# An antibody Fv against a Bacteroidota HMA domain

The starting design was an antibody Fv with no reliably predicted way of sitting on its target, an HMA domain-containing protein from Bacteroidota. All structures and changes in binding described here came from a computer model judging predicted interfaces, and none was measured.

The target, possibly one domain of a longer protein: MNFKTNIKCDACVAKVTPALNKTVGEGNWEVNLLVPERTLTVKTDANVPEMVAALKEVGYTAEKV

The starting heavy and light chains: VH: QVQLVQSGAEVKKPGSSVKVSCKASGGDFSVTPVSWVRQAPGQGLEWMGWIAPYDGETNYAQKFQGRVIITADESSNTAYMELNSLKSEDTAVYYCAKREVLETWTAETVTGLPLAIWGQGTMVTVSS VL: DIVLTQTPLSLPVSLGDQASISCRSSQSLSSSLYGNALHWYLQKPGQSPKLLIYKVSNRASGVPDRFSGSGSGTDFTLKISRVEAEDLGVYFCSQSALGLTATFGAGTKLELK

Backbone model:
């Protein structure tokens, strides 16, 4: 599953890493910072609503593409 | 990859300030922090601090806290390091450096990346 | 704060020799916080530092395979299997963790006998 995000920098990825690891799992996500969409790719369907909520708590949005 | 080009050499008197610029080209300026590292003649490398251009967050080494101001201008892809109250021991080459910009970031790659991209250095000489 | 201690500080060699440089960290770099983020740089006179090895053992692009890195925890080593003239200069180890101060060893000068 791919998400458009407002994750703009490597420090931003570091800030969201605990939330992503806790919800979708450490090996199940990656972020592409070199495209305008700042694409978050998630390799599982499990806990996606929890992931979006956890990202919002730390100031980041994810919209399914 | 990004290239970093710094402003020219400067000669300063004790008690004055210097502001060194670091312009990024050929890559995304805001994705990774800009670090500043100095090297006194014949000495090792000393980290001074960094700035995250995206949000302006800074982190300064304790030794320089209160004397160093690091800023960034995203519109010109330029970072600046200003060092105030100069002393003769501040004579050094000042480098800007960035860690490598990756296409993708994961939990494993977000930590521990080296300063891979270095500016050419700016010699700052402080003498009366 | 992490302190990196390099030995030796000066390493006289003949061309063709094997060279070995040690870097010891005051704290283990094995944890997820530090990510084995121990790197090696070469600085030639009048030049900026150039990355050789990152994350202990990974050669940077364009670095010859005569350079190798190893180690874990607190003890790390850079080896040059056959020293060439272009290898002369000062070698620094460095640690960088996310959001933390980058630190450098004091350097090892690789020079001709």
């Amino acid at each position: 599953m791919n998400f458009k995000t407002n994750i703009k920098c490597d420090a931003c990825v570091a800030k969201v890493t605990p939330a992503l690891n806790k919800t979708v799992g450490e090996g199940n996500w990656e972020v592409n910072l070199l495209v305008p969409e700042r694409t978050l790719t998630v390799k599982t369907d499990a806990n996606v609503p929890e992931m979006v909520a956890a990202l919002k708590e730390v100031g980041y949005t994810a919209e399914k593409v | 990859q990004v290239q970093l080009v710094q402003s020219g050499a400067e000669v300063k008197k004790p008690g004055s300030s210097v502001k060194v610029s670091c312009k990024a080209s050929g890559g995304d300026f805001s994705v990774t922090p800009v670090s500043w590292v100095r090297q006194a003649p014949g000495q090792g490398l000393e980290w001074m601090g960094w700035i995250a251009p995206y949000d302006g967050e800074t982190n300064y080494a304790q030794k320089f806290q209160g004397r160093v101001i690091i800023t960034a201008d995203e519109s010109s892809n330029t970072a600046y390091m200003e060092l105030n109250s100069l002393k003769s021991e501040d004579t050094a080459v000042y480098y800007c450096a960035k860690r490598e910009v990756l296409e993708t970031w994961t939990a494993e790659t977000v930590t521990g990346l080296p300063l891979a991209i270095w500016g050419q250095g700016t010699m700052v000489t402080v003498s009366s | 704060d992490i302190v990196l201690t390099q030995t030796p500080l000066s390493l006289p060699v003949s061309l063709g020799d094997q060279a070995s440089i040690s870097c010891r960290s005051s704290q283990s770099l094995s944890s997820s916080l530090y990510g084995n983020a121990l790197h090696w740089y070469l600085q030639k006179p009048g030049q900026s530092p150039k990355l050789l090895i990152y994350k202990v053992s990974n050669r940077a692009s364009g670095v010859p395979d005569r350079f190798s890195g190893s180690g874990s925890g607190t003890d790390f080593t850079l080896k040059i299997s056959r020293v060439e003239a272009e290898d002369l200069g000062v070698y620094f180890c460095s640690q960088s963790a996310l959001g933390l101060t980058a630190t450098f060893g004091a350097g090892t000068k690789l020079e001709l006998k």

Numbering runs sequentially along each chain. Each trial applied one or more swaps to the template, the best design up to that point, and was compared with it.

## The heavy-chain loops and CDR-L1

Trial 1 made three heavy-chain swaps: D to R at position 28 and T to I at position 32 in CDR-H1, and Y to K at position 54 in CDR-H2. With the pose uncertain, the old residues had no assignable partners. The set was predicted to be damaging. The more positively charged Fv still had no dependable placement, so no contact explained the result.

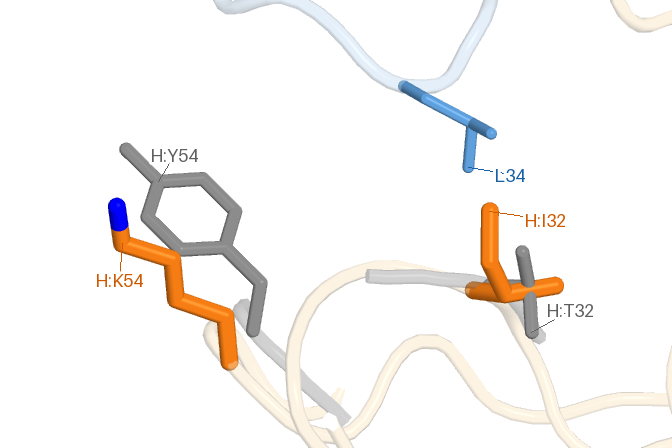
Heavy Y to K at position 54 and T to I at position 32 near target L34, with the old binder overlaid on the new pose, old side chains gray, new ones orange and target residues blue. Here and below, any dashes link polar atoms that lie close in one sampled model; the description keeps to bonds found in a majority of the models.

Trial 2 changed heavy W to E at position 105 in CDR-H3, where the tryptophan's partners were likewise unknown. This too was predicted to be damaging. No clear pose emerged, though trading a large aromatic ring for a carboxylate may have removed useful packing surface.

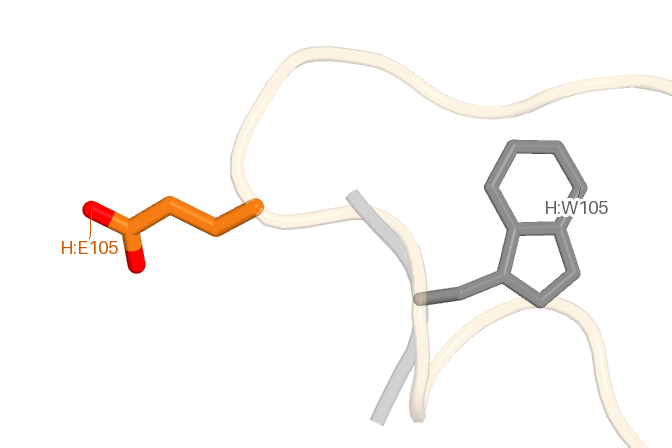
Heavy W to E at position 105, with the old binder overlaid on the new pose.

Trial 3 changed light G to Y at position 35 in CDR-L1, replacing a glycine with no established contact. The swap was predicted to be tolerated, making little difference, and was not kept. The tyrosine hydrogen-bonded to target E26 and lay against it, but these contacts brought no evident gain.

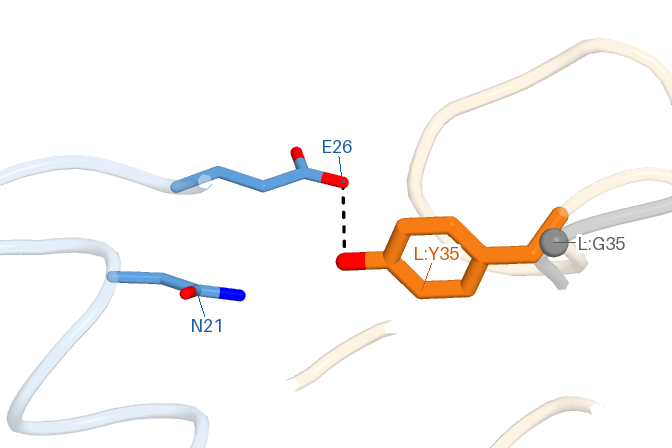
Light G to Y at position 35 near target N21 and E26, with the old binder overlaid on the new pose.

Trial 4 combined heavy D to Y at position 55 in CDR-H2 with V to F at position 101 and E to I at position 103 in CDR-H3. None of the old residues had defined partners. Together the swaps were predicted to be damaging. Shedding acids and adding hydrophobic bulk left the pose unresolved and the cause unclear.

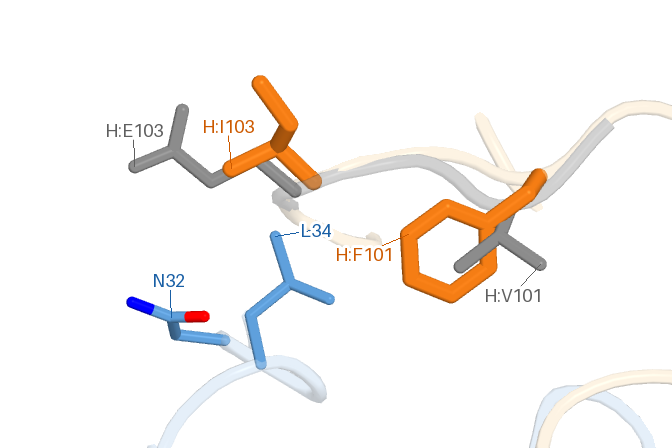
Heavy E to I at position 103 and V to F at position 101, with target N32 and L34.

Trial 5 changed heavy R to Y at position 99 and L to W at position 102, CDR-H3 sites whose contacts were also undetermined. The aromatic pair was predicted to be damaging. The Fv again could not be placed reliably, and neither swap could be blamed alone.

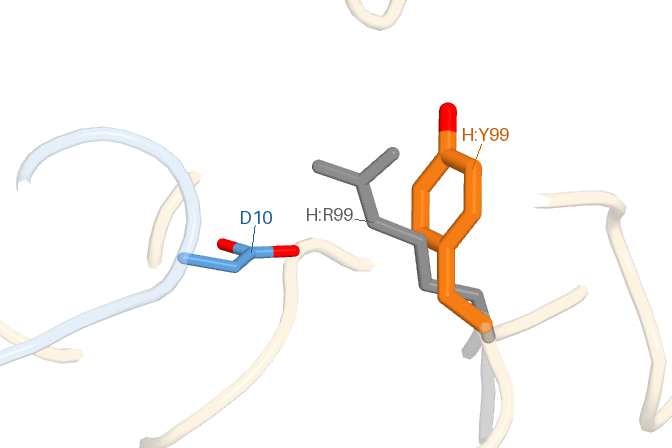
Heavy R to Y at position 99, with target D10.

Trial 6 changed heavy P to A at position 33 in CDR-H1, where the proline had no assignable contact. The swap was predicted to be strongly advantageous, and this design became the template. The alanine's backbone formed a hydrogen bond with target D10. Proline lacks an amide hydrogen and restricts backbone shape, so replacing it probably supplied a donor for the aspartate, and may also have let the loop adjust.

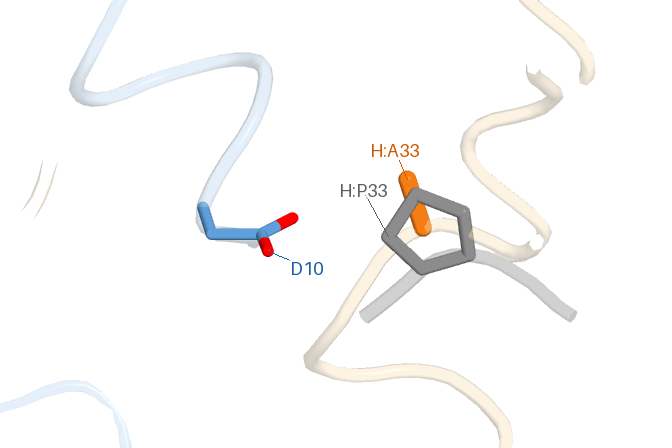
Heavy P to A at position 33, with target D10.

Trial 7 repeated light G to Y at position 35 on the new template, in which the glycine made no lasting contact. Here it was predicted to be highly advantageous and was carried forward. The tyrosine again hydrogen-bonded to target E26 and rested against it, while heavy A107 lost its packing with target W29. The contrast with trial 3 suggested that the tyrosine paid off only once heavy A33 had helped anchor the Fv. A neutral swap can deserve another test when its background changes.

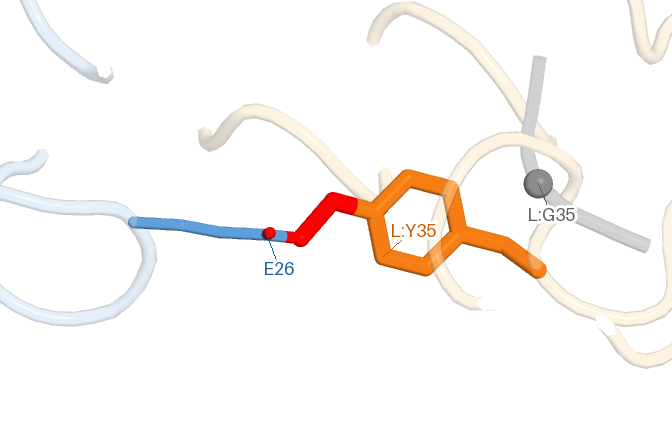
Light G to Y at position 35, with target E26.

## Loop positions outside the contact surface

Trial 8 changed heavy D to T at position 28, light L to E at position 33 in CDR-L1, and light A to G at position 97 in CDR-L3. None of the old residues touched the target consistently. The combination was predicted to be advantageous, and all three swaps entered the template.

The new residues made no consistent contact either. However, light L98 now lay against target A14, T17 and P18, while heavy T106 lost contact with target E30. Glycine may have freed the neighbouring leucine to reach the target helix, but no swap was tested alone, so the gain belonged to the group.

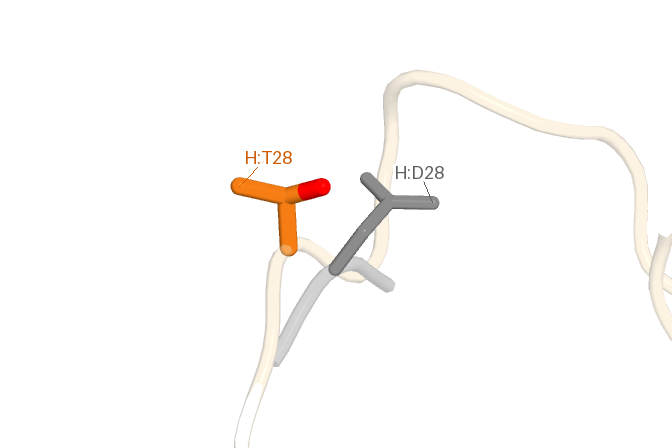
Heavy D to T at position 28.

## CDR-H2 and the surrounding contacts

Trial 9 changed heavy A to L at position 52, where alanine only grazed target C9 and A11. The larger side chain was predicted to be damaging. Leucine packed more fully against both residues, heavy E57 gained a salt bridge to target K15, and heavy T106 regained target E30, but light L98 lost target P18. Extra bulk near the start of the target helix may have shifted the Fv into a poorer overall fit, despite the added contacts.

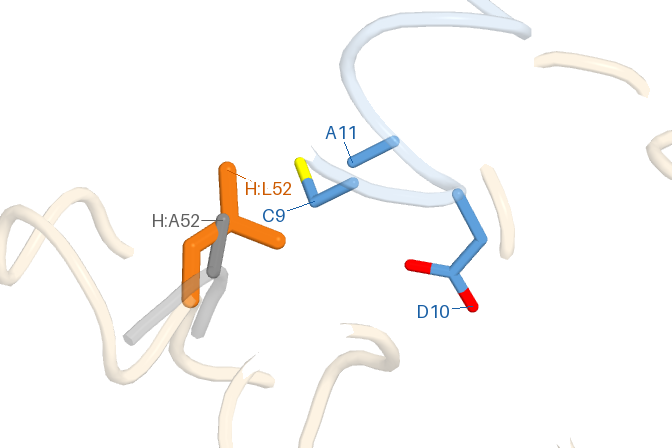
Heavy A to L at position 52, with target C9, D10 and A11.

Trial 10 combined heavy A to V at position 52, heavy W to Y at position 105, and light L to Y at position 98. The alanine had brushed target C9 and A11, and the leucine had covered target A14, T17 and P18. The tryptophan had packed against target D10, V13 and L33, sharing a backbone hydrogen bond with target V31. The set was predicted to be damaging.

Valine pressed against target C9 and heavy Y105 kept the tryptophan's contacts, but light Y98 only skimmed target T17 and N21. Heavy E103 lost its hydrogen bonds to target N32 and L33, although heavy E57 again paired with target K15. Crowding at heavy 52 or poorer packing at light 98 could have been responsible.

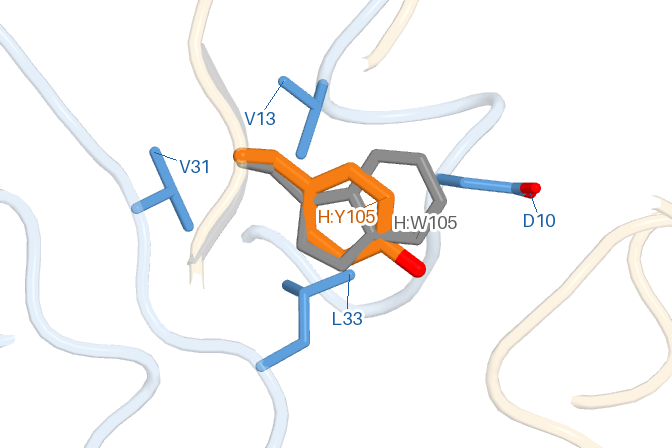
Heavy W to Y at position 105, with target D10, V13, V31 and L33.

Trial 11 paired heavy A to L at position 52, beside target C9 and A11, with light Y to L at position 35, where tyrosine had bonded to and packed against target E26. This pair was also predicted to be damaging. Heavy L52 packed as before, but light L35, lacking a hydroxyl, lost the hydrogen bond and scarcely reached the glutamate. Heavy E57, T106 and A107 gained contacts with target K15, E30 and E26, respectively. Losing the tyrosine plausibly hurt, but the heavy swap had been unfavorable alone, leaving their shares unknown.

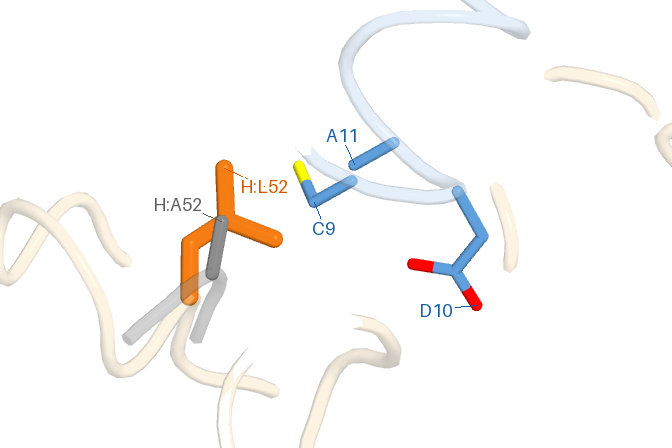
Heavy A to L at position 52, with target C9, D10 and A11.

## CDR-H3 and its neighbours

Trial 12 changed heavy W to Y at position 105 and G to S at position 112. The tryptophan had rested on target D10, V13 and L33 and bonded to the backbone of target V31, while the glycine had no regular partner. Predicted to be advantageous, the pair joined the template.

Tyrosine preserved those contacts, and serine gained none. Heavy E57 formed its salt bridge with target K15, and heavy T104 moved from target E30 to N32. Heavy E103 lost its bond to target N32, and light L98 left target A14. The smaller ring may have fitted more easily, or serine may have steadied the loop. Since the same tyrosine appeared in the unsuccessful trial 10 and neither swap was isolated, neither earned individual credit.

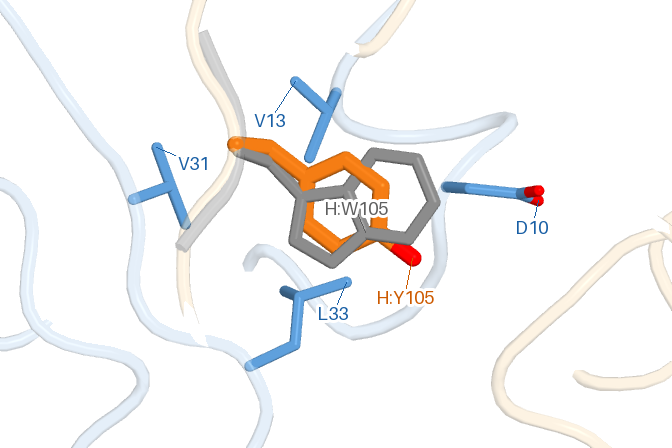
Heavy W to Y at position 105, with target D10, V13, V31 and L33.

Trial 13 changed heavy Y to N at position 54, heavy Y to D at position 105, and light L to A at position 100. Heavy Y54 had leaned on target K8 and hydrogen-bonded to target R38. Heavy Y105 had covered target D10, V13 and L33, and light L100 had covered target D10, A11 and A14. The combination was predicted to be severely damaging, and no trustworthy pose remained. Shrinking all three side chains probably stripped away central packing, and the new aspartate may have repelled target D10.

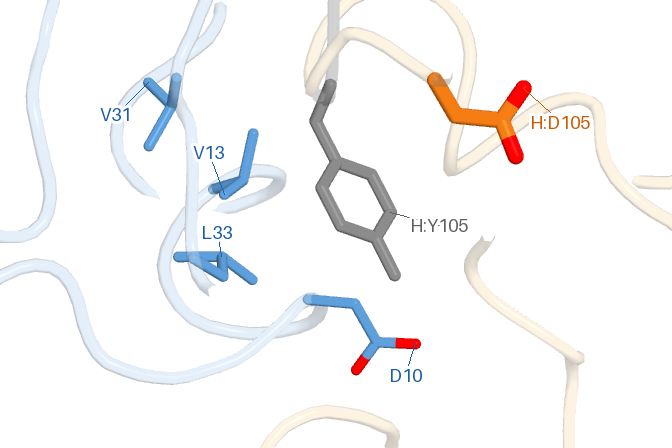
Heavy Y to D at position 105 near target D10, V13, V31 and L33, with the variant overlaid on the template's pose.

Trial 14 changed heavy L to M at position 102, where leucine made only glancing contact with target L34. Methionine was predicted to be tolerated, with essentially no change, so the template stayed. It touched that residue just as lightly, while heavy T104 shifted from target N32 to E30. The site probably contributed little packing with either side chain.

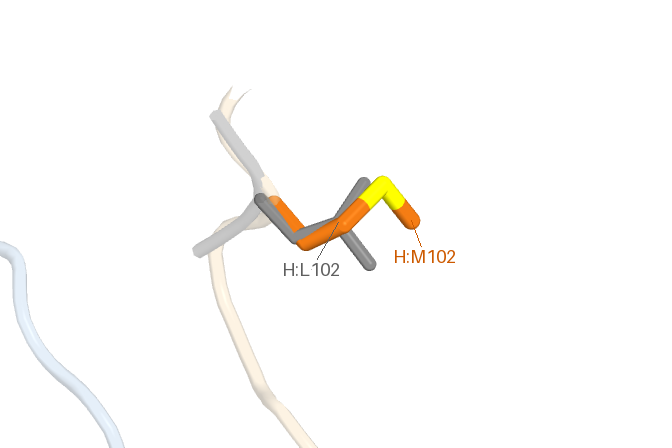
Heavy L to M at position 102.

Trial 15 changed heavy L to K at position 102, replacing the same lightly engaged leucine. The charge was predicted to be tolerated, without benefit, and was not kept. Lysine also grazed target L34, and heavy T104 made the same shift. Such indifference suggested a largely exposed position.

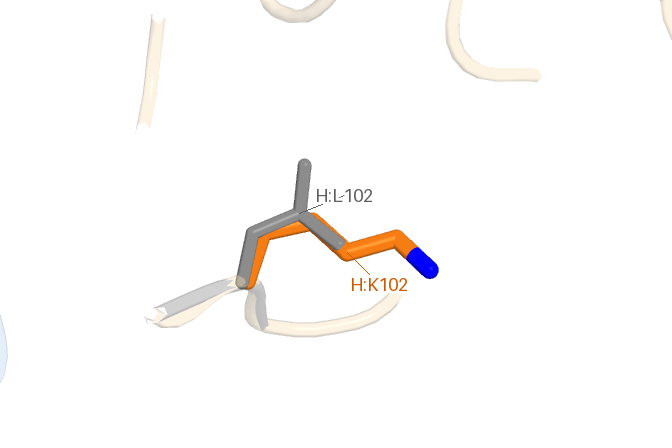
Heavy L to K at position 102.

## The whole interface

The best design came from trial 12. It had a confidently modelled interface and was predicted to bind far better than the start. It carried heavy T28, A33, Y105 and S112, and light E33, Y35 and G97.

Its sequence: VH: QVQLVQSGAEVKKPGSSVKVSCKASGGTFSVTAVSWVRQAPGQGLEWMGWIAPYDGETNYAQKFQGRVIITADESSNTAYMELNSLKSEDTAVYYCAKREVLETYTAETVTSLPLAIWGQGTMVTVSS VL: DIVLTQTPLSLPVSLGDQASISCRSSQSLSSSEYYNALHWYLQKPGQSPKLLIYKVSNRASGVPDRFSGSGSGTDFTLKISRVEAEDLGVYFCSQSGLGLTATFGAGTKLELK

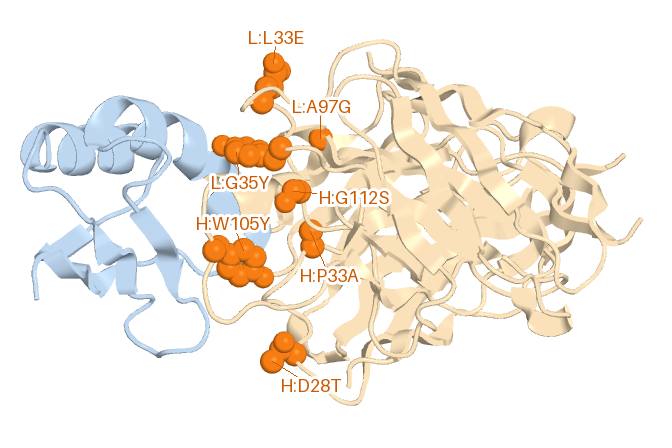
The final complex, with the target pale blue, the binder pale orange and side chains that differ from the start as orange spheres.

The predictions favored a binder gathered around target D10. The backbones of heavy V31 and A33 hydrogen-bonded to it, while heavy T32, heavy Y105 and light L100 packed around it. The clearest single gains came from alanine in place of proline at heavy 33 and, with that present, a tyrosine at light 35 offering a ring and a hydrogen bond to target E26.

Grouped swaps gave less direct support for aromatics at heavy 54 and 105 and a sizeable aliphatic side chain at light 100. In the final model, nonpolar heavy W50 and V110 covered the target helix at A11, V13 and A14, and acidic heavy E57 met target K15. CDR-H3 followed the target from W29 to L34, with backbone hydrogen bonds from heavy E103 and Y105.

The predictions also favored keeping heavy 52 small, while heavy 102 accepted leucine, methionine or lysine. They argued against proline at heavy 33, an acid at heavy 105, and adding bulk merely to make more contacts.